Tuning a nanobody against a GNAT acetyltransferase

The starting design is a nanobody of 112 residues, modelled against a GNAT family acetyltransferase from Weissella. It sits with its CDR2 loop in a largely hydrophobic patch, its CDR1 loop against an acidic helix, and part of its framework along neighboring loops. All structures and effects on binding described here are computed, not measured.

Target sequence: MEVFVRPADRQDAVKLMGLLFQLQDESSTFMIAQDPETIEATDEADNIDILQTTTNNIMLVSATEEGQLVGLASAAAKPGQPRVAEIGVAVLADYQGNGLAQAMISEILNWAITFSSVNQLVLTVQTINEIAIHIYEKMGFKRIAGSESEIMNSDQKLVPAFDMAWTVND

Starting nanobody sequence: EVQLVESGGGLVQAGGSLRLSCVASGIKISKSNMAWYRQPPGNERDWVATIIFLLGQYADSVKGRFTVSRDNAKNTLYLQMNSLEPEDTATYYCWDDTNGIWGQGTLVTVSS

The two are predicted to dock like this:
């Protein structure tokens, strides 16, 4: 048992910032939205606490037994759609292929059913990513017709993508 | 009293770039849910981008072209707009969701 999935907490703020910097070098799923030189760890710890008091947002981390953060998943509600949350998930390249992304998404599904105020989860997946699409379909996600778009990949190129939805309660 | 003041709007040709700023006073933006909205001429105000935790969320119409960011030392929210299209023409507003406060807006006009 080397890696655990758990909610992020305020004590994770510094390690989570480090994880995000490393993840954005490997993928575009989580892009840091502020100047790194102006990030204040205590403010971001407070922001984690605030996020975790909501009923329509959650942030999970994957952590080793030694306390290293190796993956991040979130469900975050869009403004004007408080019952719909968008899933983001990323795992450090060295830890991919071990089912961590699926484990974190499964925990988000459990949170959605058990604790949340959301009734739908949405994720975006690259059209070429047949493995991920298959996993999400197996978990009960369904492609949203007409959701085709382009997203930035890790090579800074726009690639085809679409959205998939999972509905709470049925 | 809380005030949000946007700037950086103007006229730009299609394909061009602009950077909008929103300077906040009376609040600490690091502790607020901050967002950008826009109102195209003759239309309703539409959500553009939000910062939640360290991360940006974007409307589908601007993903890959727009980047929201903040500088906590300057108490300023930014919107970097690249690859601008005529459909991006609008008045852009800074929004503090925590306190329910709008800025005055800054006009962006994208010509073909």
């Amino acid at each position: 048992m080397e890696v655990f999935v758990r909610p992020a907490d305020r004590q994770d703020a510094v390690k989570l910032m480090g994880l995000l910097f490393q993840l954005q070098d490997e993928s575009s799923t989580f892009m840091i939205a502020q100047d790194p030189e102006t990030i204040e760890a205590t403010d971001e710890a407070d922001n984690i606490d605030i996020l975790q008091t909501t009923t329509n947002n959650i942030m999970l981390v994957s952590a080793t037994e030694e306390g290293q953060l190796v993956g991040l998943a979130s469900a975050a509600a869009k403004p004007g759609q408080p019952r719909v949350a968008e899933i983001g998930v990323a795992v450090l390249a060295d830890y991919q292929g071990n089912g961590l992304a699926q484990a974190m998404i499964s925990e988000i599904l459990n949170w959605a059913i058990t604790f949340s105020s959301v009734n739908q989860l949405v994720l975006t997946v690259q059209t070429i990513n047949e493995i991920a699409i298959h996993i999400y379909e197996k978990m009960g996600f369904k492609r949203i017709a007409g959701s085709e778009s382009e997203i930035m990949n890790s090579d800074q190129k726009l690639v085809p993508a679409f959205d998939m939805a999972w509905t709470v309660n049925d | 009293e809380v005030q949000l003041v946007e700037s950086g709007g103007g006229l730009v040709q299609a394909g061009g770039s602009l950077r909008l700023s929103c300077v906040a006073s009376g609040i600490k933006i690091s502790k607020s849910n901050m967002a950008w909205y826009r109102q195209p001429p003759g239309n309703e105000r539409d959500w553009v981008a939000t910062i939640i935790f360290l991360l940006g969320q974007y409307a589908d119409s601007v993903k890959g072209r727009f980047t929201v960011s903040r500088d906590n030392a300057k108490n300023t929210l930014y919107l970097q707009m690249n690859s601008l299209e005529p459909e991006d023409t609008a008045t852009y507003y800074c929004w503090d969701d925590t306190n329910g406060i709008w800025g005055q807006g800054t006009l962006v006009t994208v010509s073909s």

Numbering runs sequentially along each chain and follows no antibody scheme. In CDR2, Phe53, Leu54 and Leu55 meet target residues including Leu16, Leu20, Phe30 and Met59. In CDR1, Lys28 and Lys31 form salt bridges with the target's Asp43. The backbones of Leu54 and framework Arg70 both hydrogen-bond to the backbone of target Ala33. Each mutant is made from the best design so far and compared with it.

The first mutant changes Ser30 to Asp in CDR1. The serine hydrogen-bonds to target Asp43, and its backbone to target Asn47. The predicted effect is negative. The model cannot place this mutant reliably, but a likely reason is that it puts a negative charge beside an acidic helix.

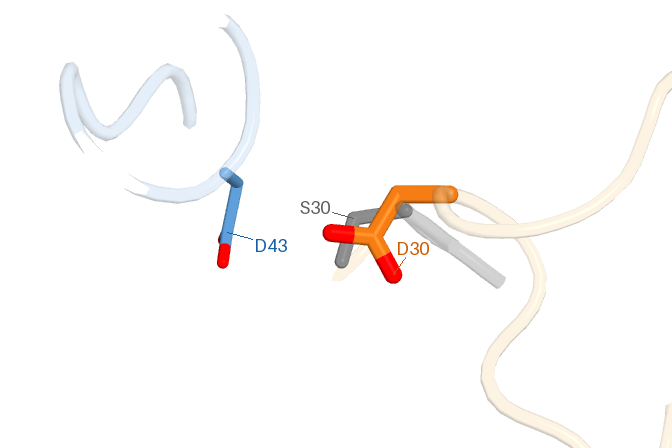
Ser30 to Asp near target Asp43, with the old side chain in gray, the new one in orange and target residues in blue. Each close-up shows one of several predicted models, with close polar atoms joined by dashes; the text goes by what most predictions agree on, which may be fewer bonds.

Next comes Ile51 to Ala, at a CDR2 residue that rests against target Ala33. This mutant is expected to be a weaker binder. Its position on the target is uncertain, though shrinking the side chain plausibly removes hydrophobic support beside the backbone hydrogen bonds to target Ala33.

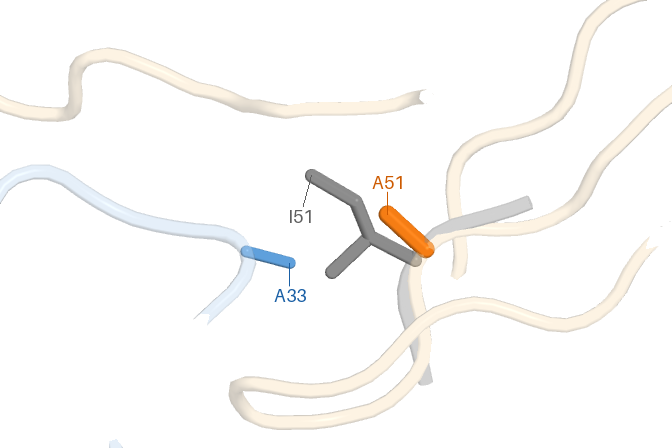
Ile51 to Ala, shown with target Ala33.

Lys31 to Arg replaces the CDR1 residue that forms salt bridges with target Asp43 and Asp46. The mutation is predicted to be neutral and is not kept. No dependable binding geometry emerges, but retaining the positive charge may explain why little changes.

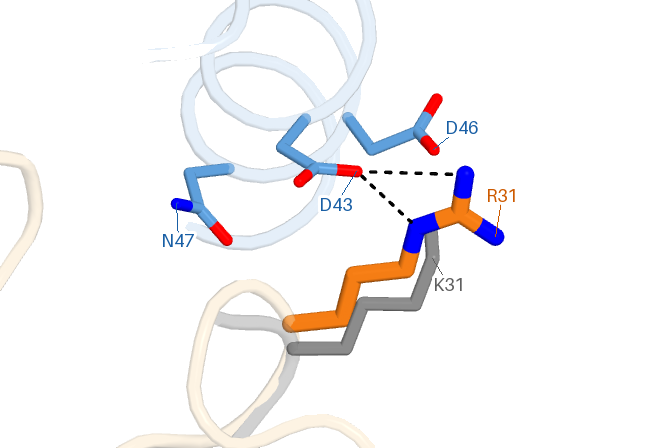
Lys31 to Arg beside target Asp43, Asp46 and Asn47.

The next mutant combines Leu54 to Tyr with Gly100 to Lys. Leu54 touches target Leu20, Gln34, Ile39 and Glu44, while Gly100, in CDR3, has no consistent contact. The result is a large predicted gain, and both mutations are carried forward. Tyr54 keeps the backbone bond to target Ala33, lies among target Leu20, Phe30, Ile32, Met59 and Leu72, and hydrogen-bonds to target Ser74. Nearby, the binder's Ile52 and Gln57 gain contacts with target Ala76. A ring that fills hydrophobic space and offers a hydroxyl is the likelier cause, since Lys100 also stays clear of the target, but neither mutation is tested alone.

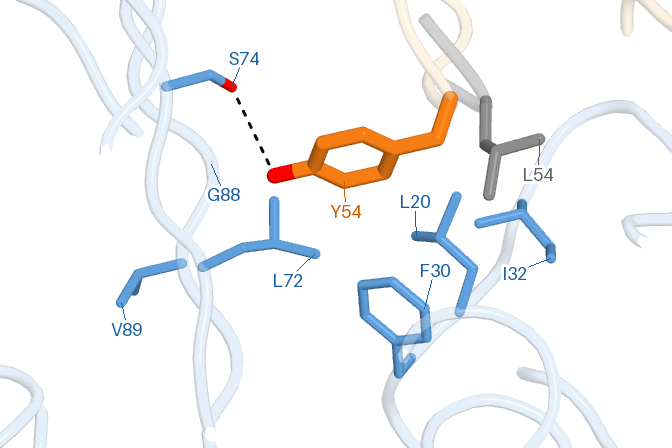
Leu54 to Tyr among target Leu20, Phe30, Ile32, Leu72 and Ser74, with the old binder laid onto the new pose.

Gly56 to Arg puts a long, charged side chain at a CDR2 position that only grazes target Ala33. The predicted effect is strongly negative. The model finds no convincing placement, and arginine may simply be too bulky this close to the target's loop.

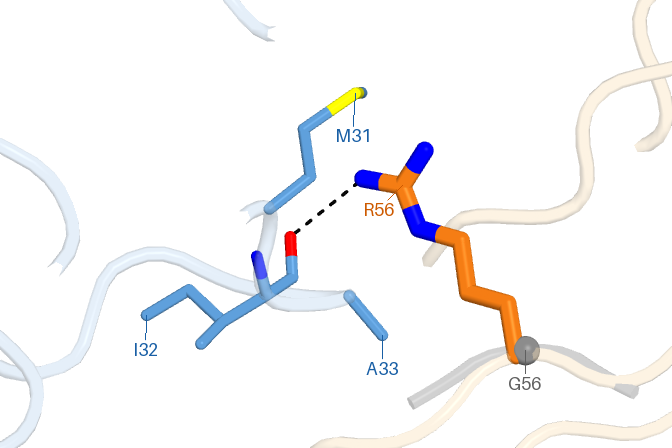
Gly56 to Arg next to target Met31, Ile32 and Ala33.

Ser30 to Lys and Phe53 to Trp are tried together. Ser30 still bonds to target Asp43 and Asn47, and Phe53 now lies against target Leu51, Met59, Ser74 and Ala76. This mutant is less likely to bind, by the model. Lys30 forms a salt bridge with target Asp43, as does Lys31, but Lys28 loses its bridges to target Glu40 and Asp43. Trp53 keeps target Leu51 and Met59 and reaches Asn47, while leaving Ser74 and Ala76. The added lysine may just compete with its neighbor, and the larger ring may fit poorly, so either could account for the loss.

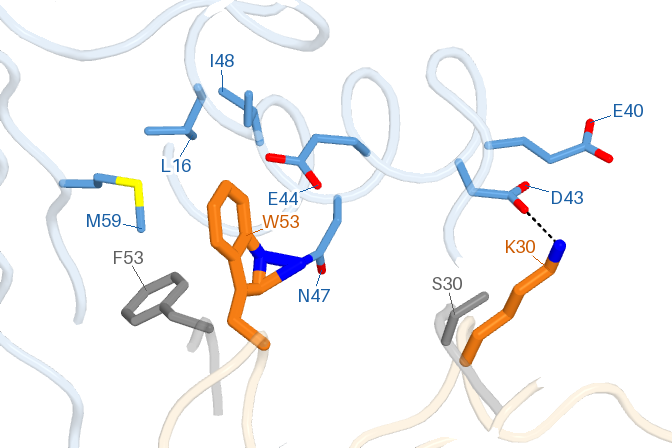
Phe53 to Trp and Ser30 to Lys, with target residues including Glu40, Asp43, Asn47 and Met59.

Ile51 to Gln exchanges the hydrophobic contact with target Ala33 for a polar side chain. The outcome is a large predicted loss, and the model does not settle on a complex. An amide is probably a poor partner for the alanine's methyl group, and it may also disturb the base of CDR2.

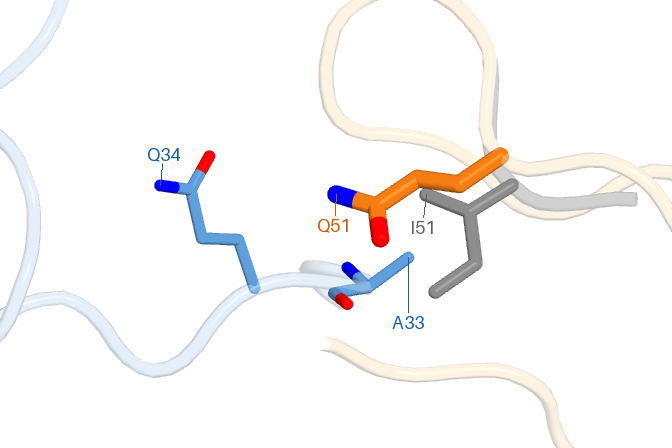
Ile51 to Gln beside target Ala33 and Gln34.

Ser30 to Asp is now tried in the design carrying Tyr54 and Lys100, again replacing the hydrogen-bond partner of target Asp43. It is predicted to be deleterious. This time the model places the mutant, with Asp30 close against target Asp43, and the binder's Asn72 loses its bond to target Gln34. Two carboxylates side by side support the idea of charge repulsion.

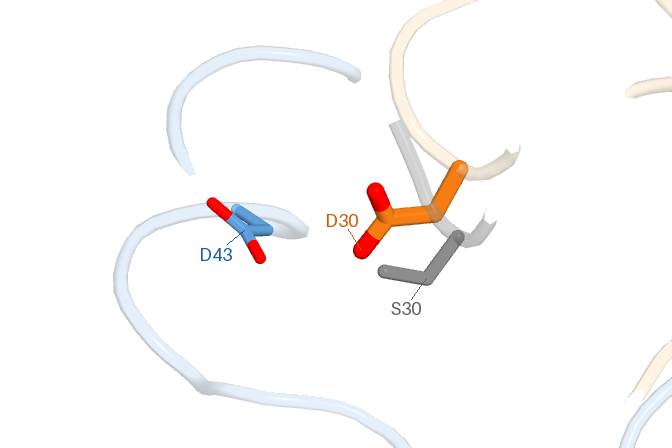
Ser30 to Asp, shown with target Asp43.

Another mutant pairs Ser30 to Arg with Lys31 to Tyr. The serine bonds to target Asp43 and Asn47, and the lysine lies along target Asp43 and Asp46, forming a salt bridge with the latter. The pair is expected to give a much weaker binder. With no trustworthy structure, the cause is open, but two bulky residues could crowd the helix, and tyrosine cannot replace the lysine's charge.

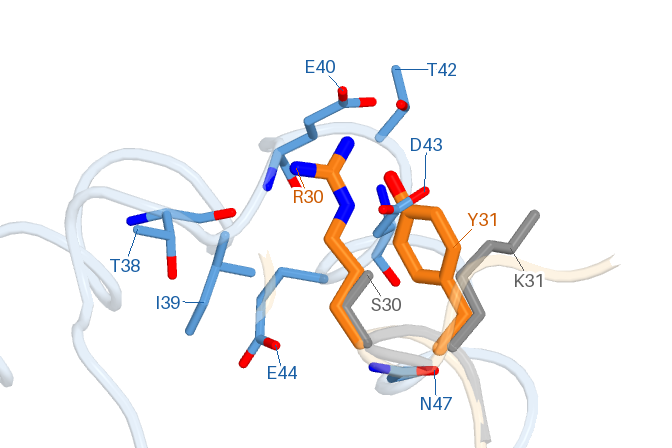
Ser30 to Arg and Lys31 to Tyr near target Glu40, Asp43, Glu44 and Asn47, with the mutant laid onto the earlier design's pose.

Ile51 to Tyr brings an aromatic ring to the position that touches target Ala33. The predicted effect is strongly negative, and the binding mode is unresolved. Since smaller, polar and larger replacements all lose, this site probably depends on the particular size and greasy character of isoleucine.

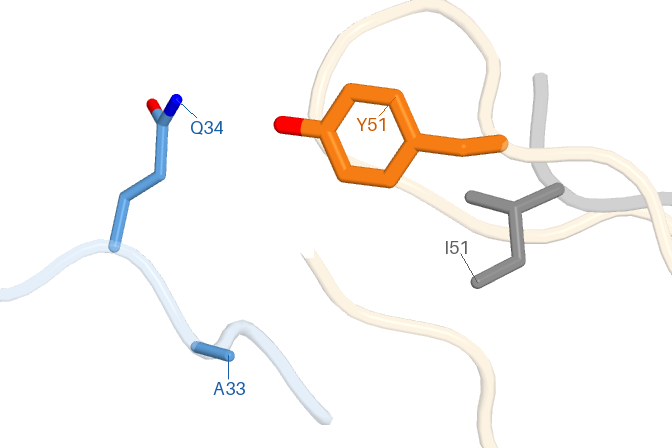
Ile51 to Tyr beside target Ala33 and Gln34.

Lys31 to Arg returns alongside Gln57 to Arg. Lys31 contacts target Asp43 and Asp46, while Gln57, in CDR2, hydrogen-bonds to target Glu86 and the backbone of target Ala76. Together they give a predicted loss. Arg31 forms salt bridges with both aspartates, whereas Arg57 trades the glutamine's bonds for one to target Ser74. Position 57 is the likelier cause, because Lys31 to Arg alone appears neutral, although that test uses the starting design.

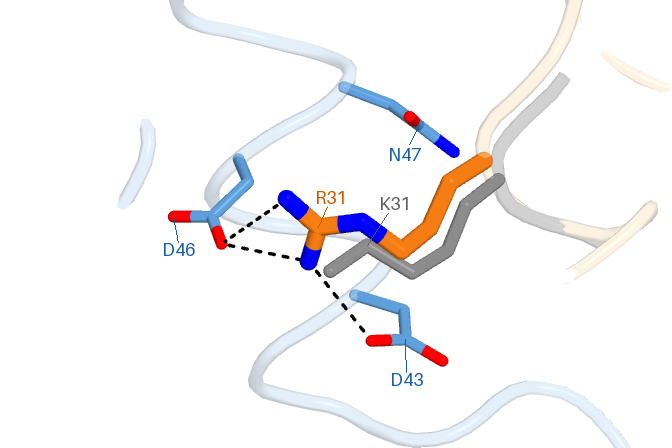
Lys31 to Arg with target Asp43, Asp46 and Asn47.

Gly56 to Ser adds a small side chain where the glycine brushes target Ala33. The predicted effect is neutral, so glycine stays. Ser56 makes equally faint contact, while Tyr54 loses its backbone bond to target Ala33 and Lys31 fits less closely against target Asp46. The position seems to have room for a small residue but little to offer it.

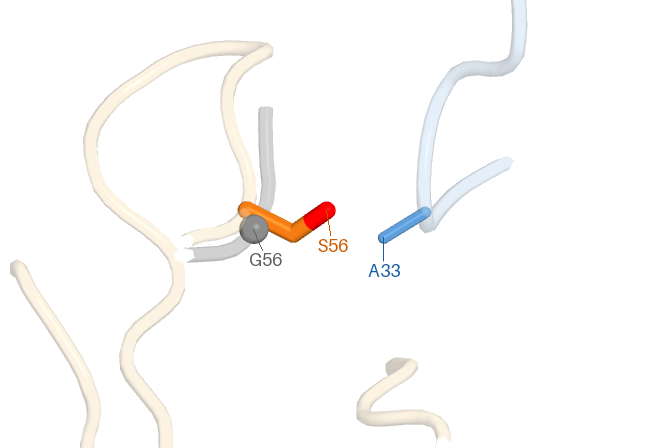
Gly56 to Ser next to target Ala33.

Phe53 to Met replaces the ring that lies against target Leu51, Met59, Ser74 and Ala76. This mutation is predicted to be beneficial and joins the best design so far. Met53 keeps target Leu51, Met59 and Ala76 and adds target Asn57. Its neighbor Tyr54 leaves target Ile32 and is now modelled among target Leu16, Leu20, Ile39 and Met59, with a hydrogen bond to target Glu44. A flexible hydrophobic chain may follow this surface better than a rigid ring does.

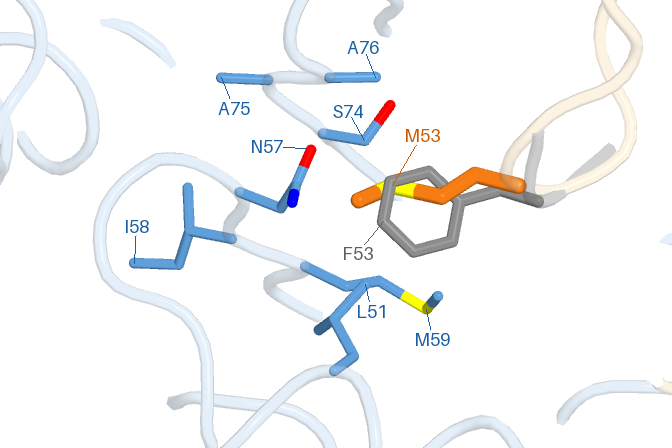
Phe53 to Met among target residues including Leu51, Asn57, Met59 and Ala76.

Gln57 to Val removes the side chain that hydrogen-bonds to the backbone of target Ala76. The mutant is expected to be a weaker binder. Val57 touches target Lys78 instead, and both Ile52 and Met53 lose contact with target Ala76. Valine cannot make the glutamine's bond, which probably helps hold CDR2 against this strand.

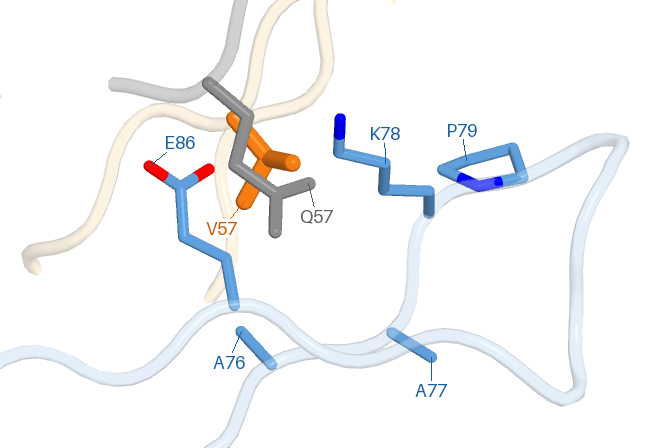
Gln57 to Val near target Ala76, Ala77, Lys78, Pro79 and Glu86.

Met53 to Ser and Tyr54 to Asp change two central residues at once. The methionine contacts target Leu51, Asn57, Met59 and Ala76, and the tyrosine sits by target Leu16, Leu20 and Ile39 while bonding to target Glu44. This mutant is far less likely to bind, by the model, which gives it no reliable placement. Small polar residues would leave the hydrophobic patch unfilled, and the aspartate could also repel target Glu44.

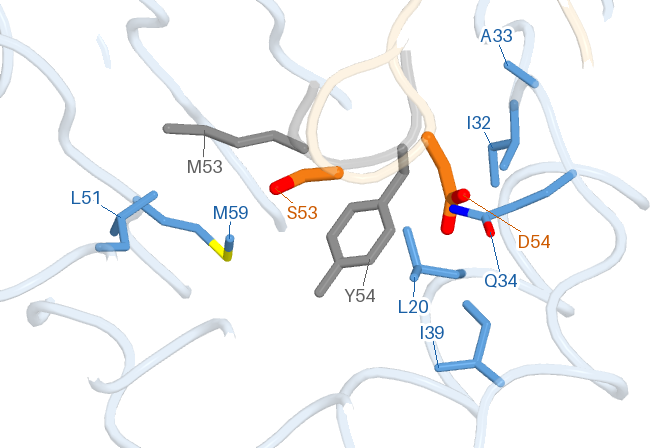
Met53 to Ser and Tyr54 to Asp near target Leu20, Ile39, Leu51 and Met59, with the mutant laid onto the earlier design's pose.

Met53 to Leu with Tyr54 to Phe replaces the same two residues, and so the same contacts, with similar hydrophobic side chains. The result is a large predicted loss. Leu53 keeps target Met59 but moves from target Leu51, Asn57 and Ala76 toward Asn47 and Ile48. Phe54 still touches target Leu16 and Leu20, but has no hydroxyl to bond with target Glu44. Hydrophobicity alone seems insufficient, though the effects of the branched leucine and the missing hydroxyl cannot be separated.

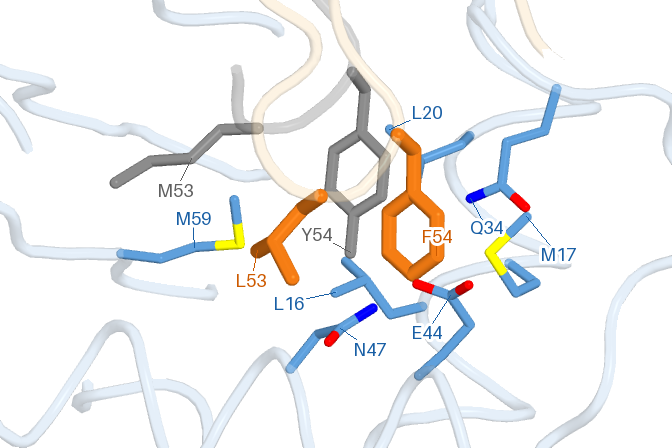
Met53 to Leu and Tyr54 to Phe, with target residues including Leu16, Leu20, Glu44, Asn47 and Met59.

Tyr54 to Leu restores the starting residue, here together with Gln57 to Asn. The tyrosine fills hydrophobic space and bonds to target Glu44, and the glutamine bonds to the backbone of target Ala76. The combination is predicted to be strongly deleterious. The modelled complex is too uncertain to read, but leucine lacks both ring and hydroxyl, and the shorter asparagine may fall short of the strand.

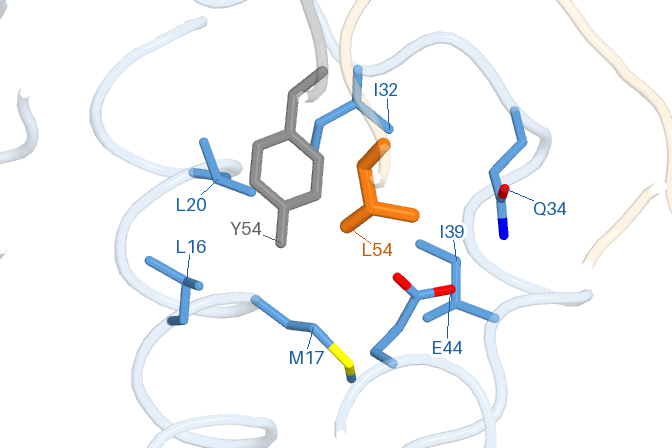
Tyr54 to Leu among target residues including Leu16, Leu20, Ile39 and Glu44.

Leu55 to Phe enlarges a CDR2 residue whose contact is with target Phe30. The predicted effect is positive, and the mutation is kept. Phe55 retains that contact and also reaches target Ile32 and Leu72. The ring probably fills hydrophobic space that Tyr54 occupied before it shifted toward target Glu44.

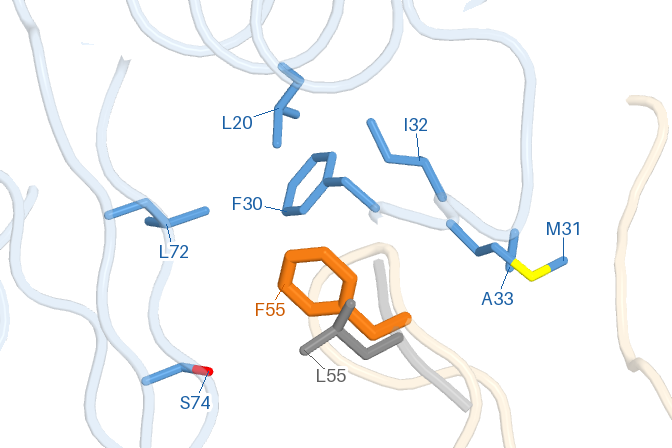
Leu55 to Phe among target residues including Phe30, Ile32 and Leu72.

The best design overall carries Phe53 to Met, Leu54 to Tyr, Leu55 to Phe and Gly100 to Lys. It is expected to be a much stronger binder than the starting design, although the model is only moderately confident of its interface.

Final nanobody sequence: EVQLVESGGGLVQAGGSLRLSCVASGIKISKSNMAWYRQPPGNERDWVATIIMYFGQYADSVKGRFTVSRDNAKNTLYLQMNSLEPEDTATYYCWDDTNKIWGQGTLVTVSS

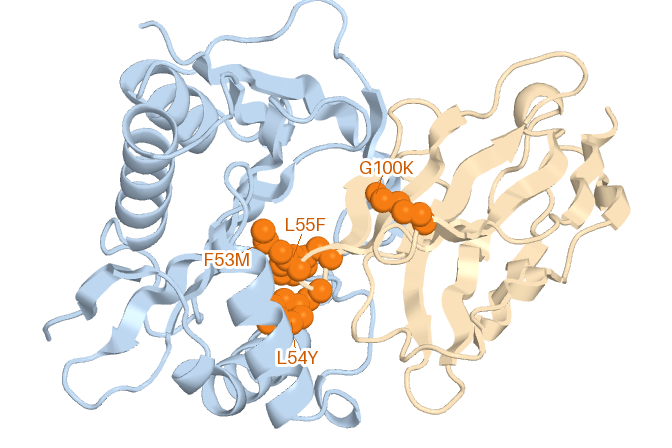
The whole final complex, with the target in pale blue, the binder in pale orange and the side chains that differ from the start as orange spheres.

For this target, the predictions favor a binder whose CDR2 positions 53 to 55 fit the hydrophobic patch closely. They prefer a flexible methionine at 53 against target Leu51, Met59 and Ala76, a tyrosine at 54 that combines hydrophobic contact with a hydrogen bond, and a phenylalanine at 55 against target Phe30, Ile32 and Leu72. Around this core they favor isoleucine at 51, a small residue at 56, and glutamine at 57 to reach the backbone of target Ala76. Facing the acidic helix, serine at 30 and a positive charge at 31 fare best, with Lys28 and the framework bonds from Arg70 and Asn72 left in place. Lys100 has no demonstrated role. The predictions argue against a negative charge beside target Asp43, bulky replacements at 51 or 56, and small polar residues in the hydrophobic core.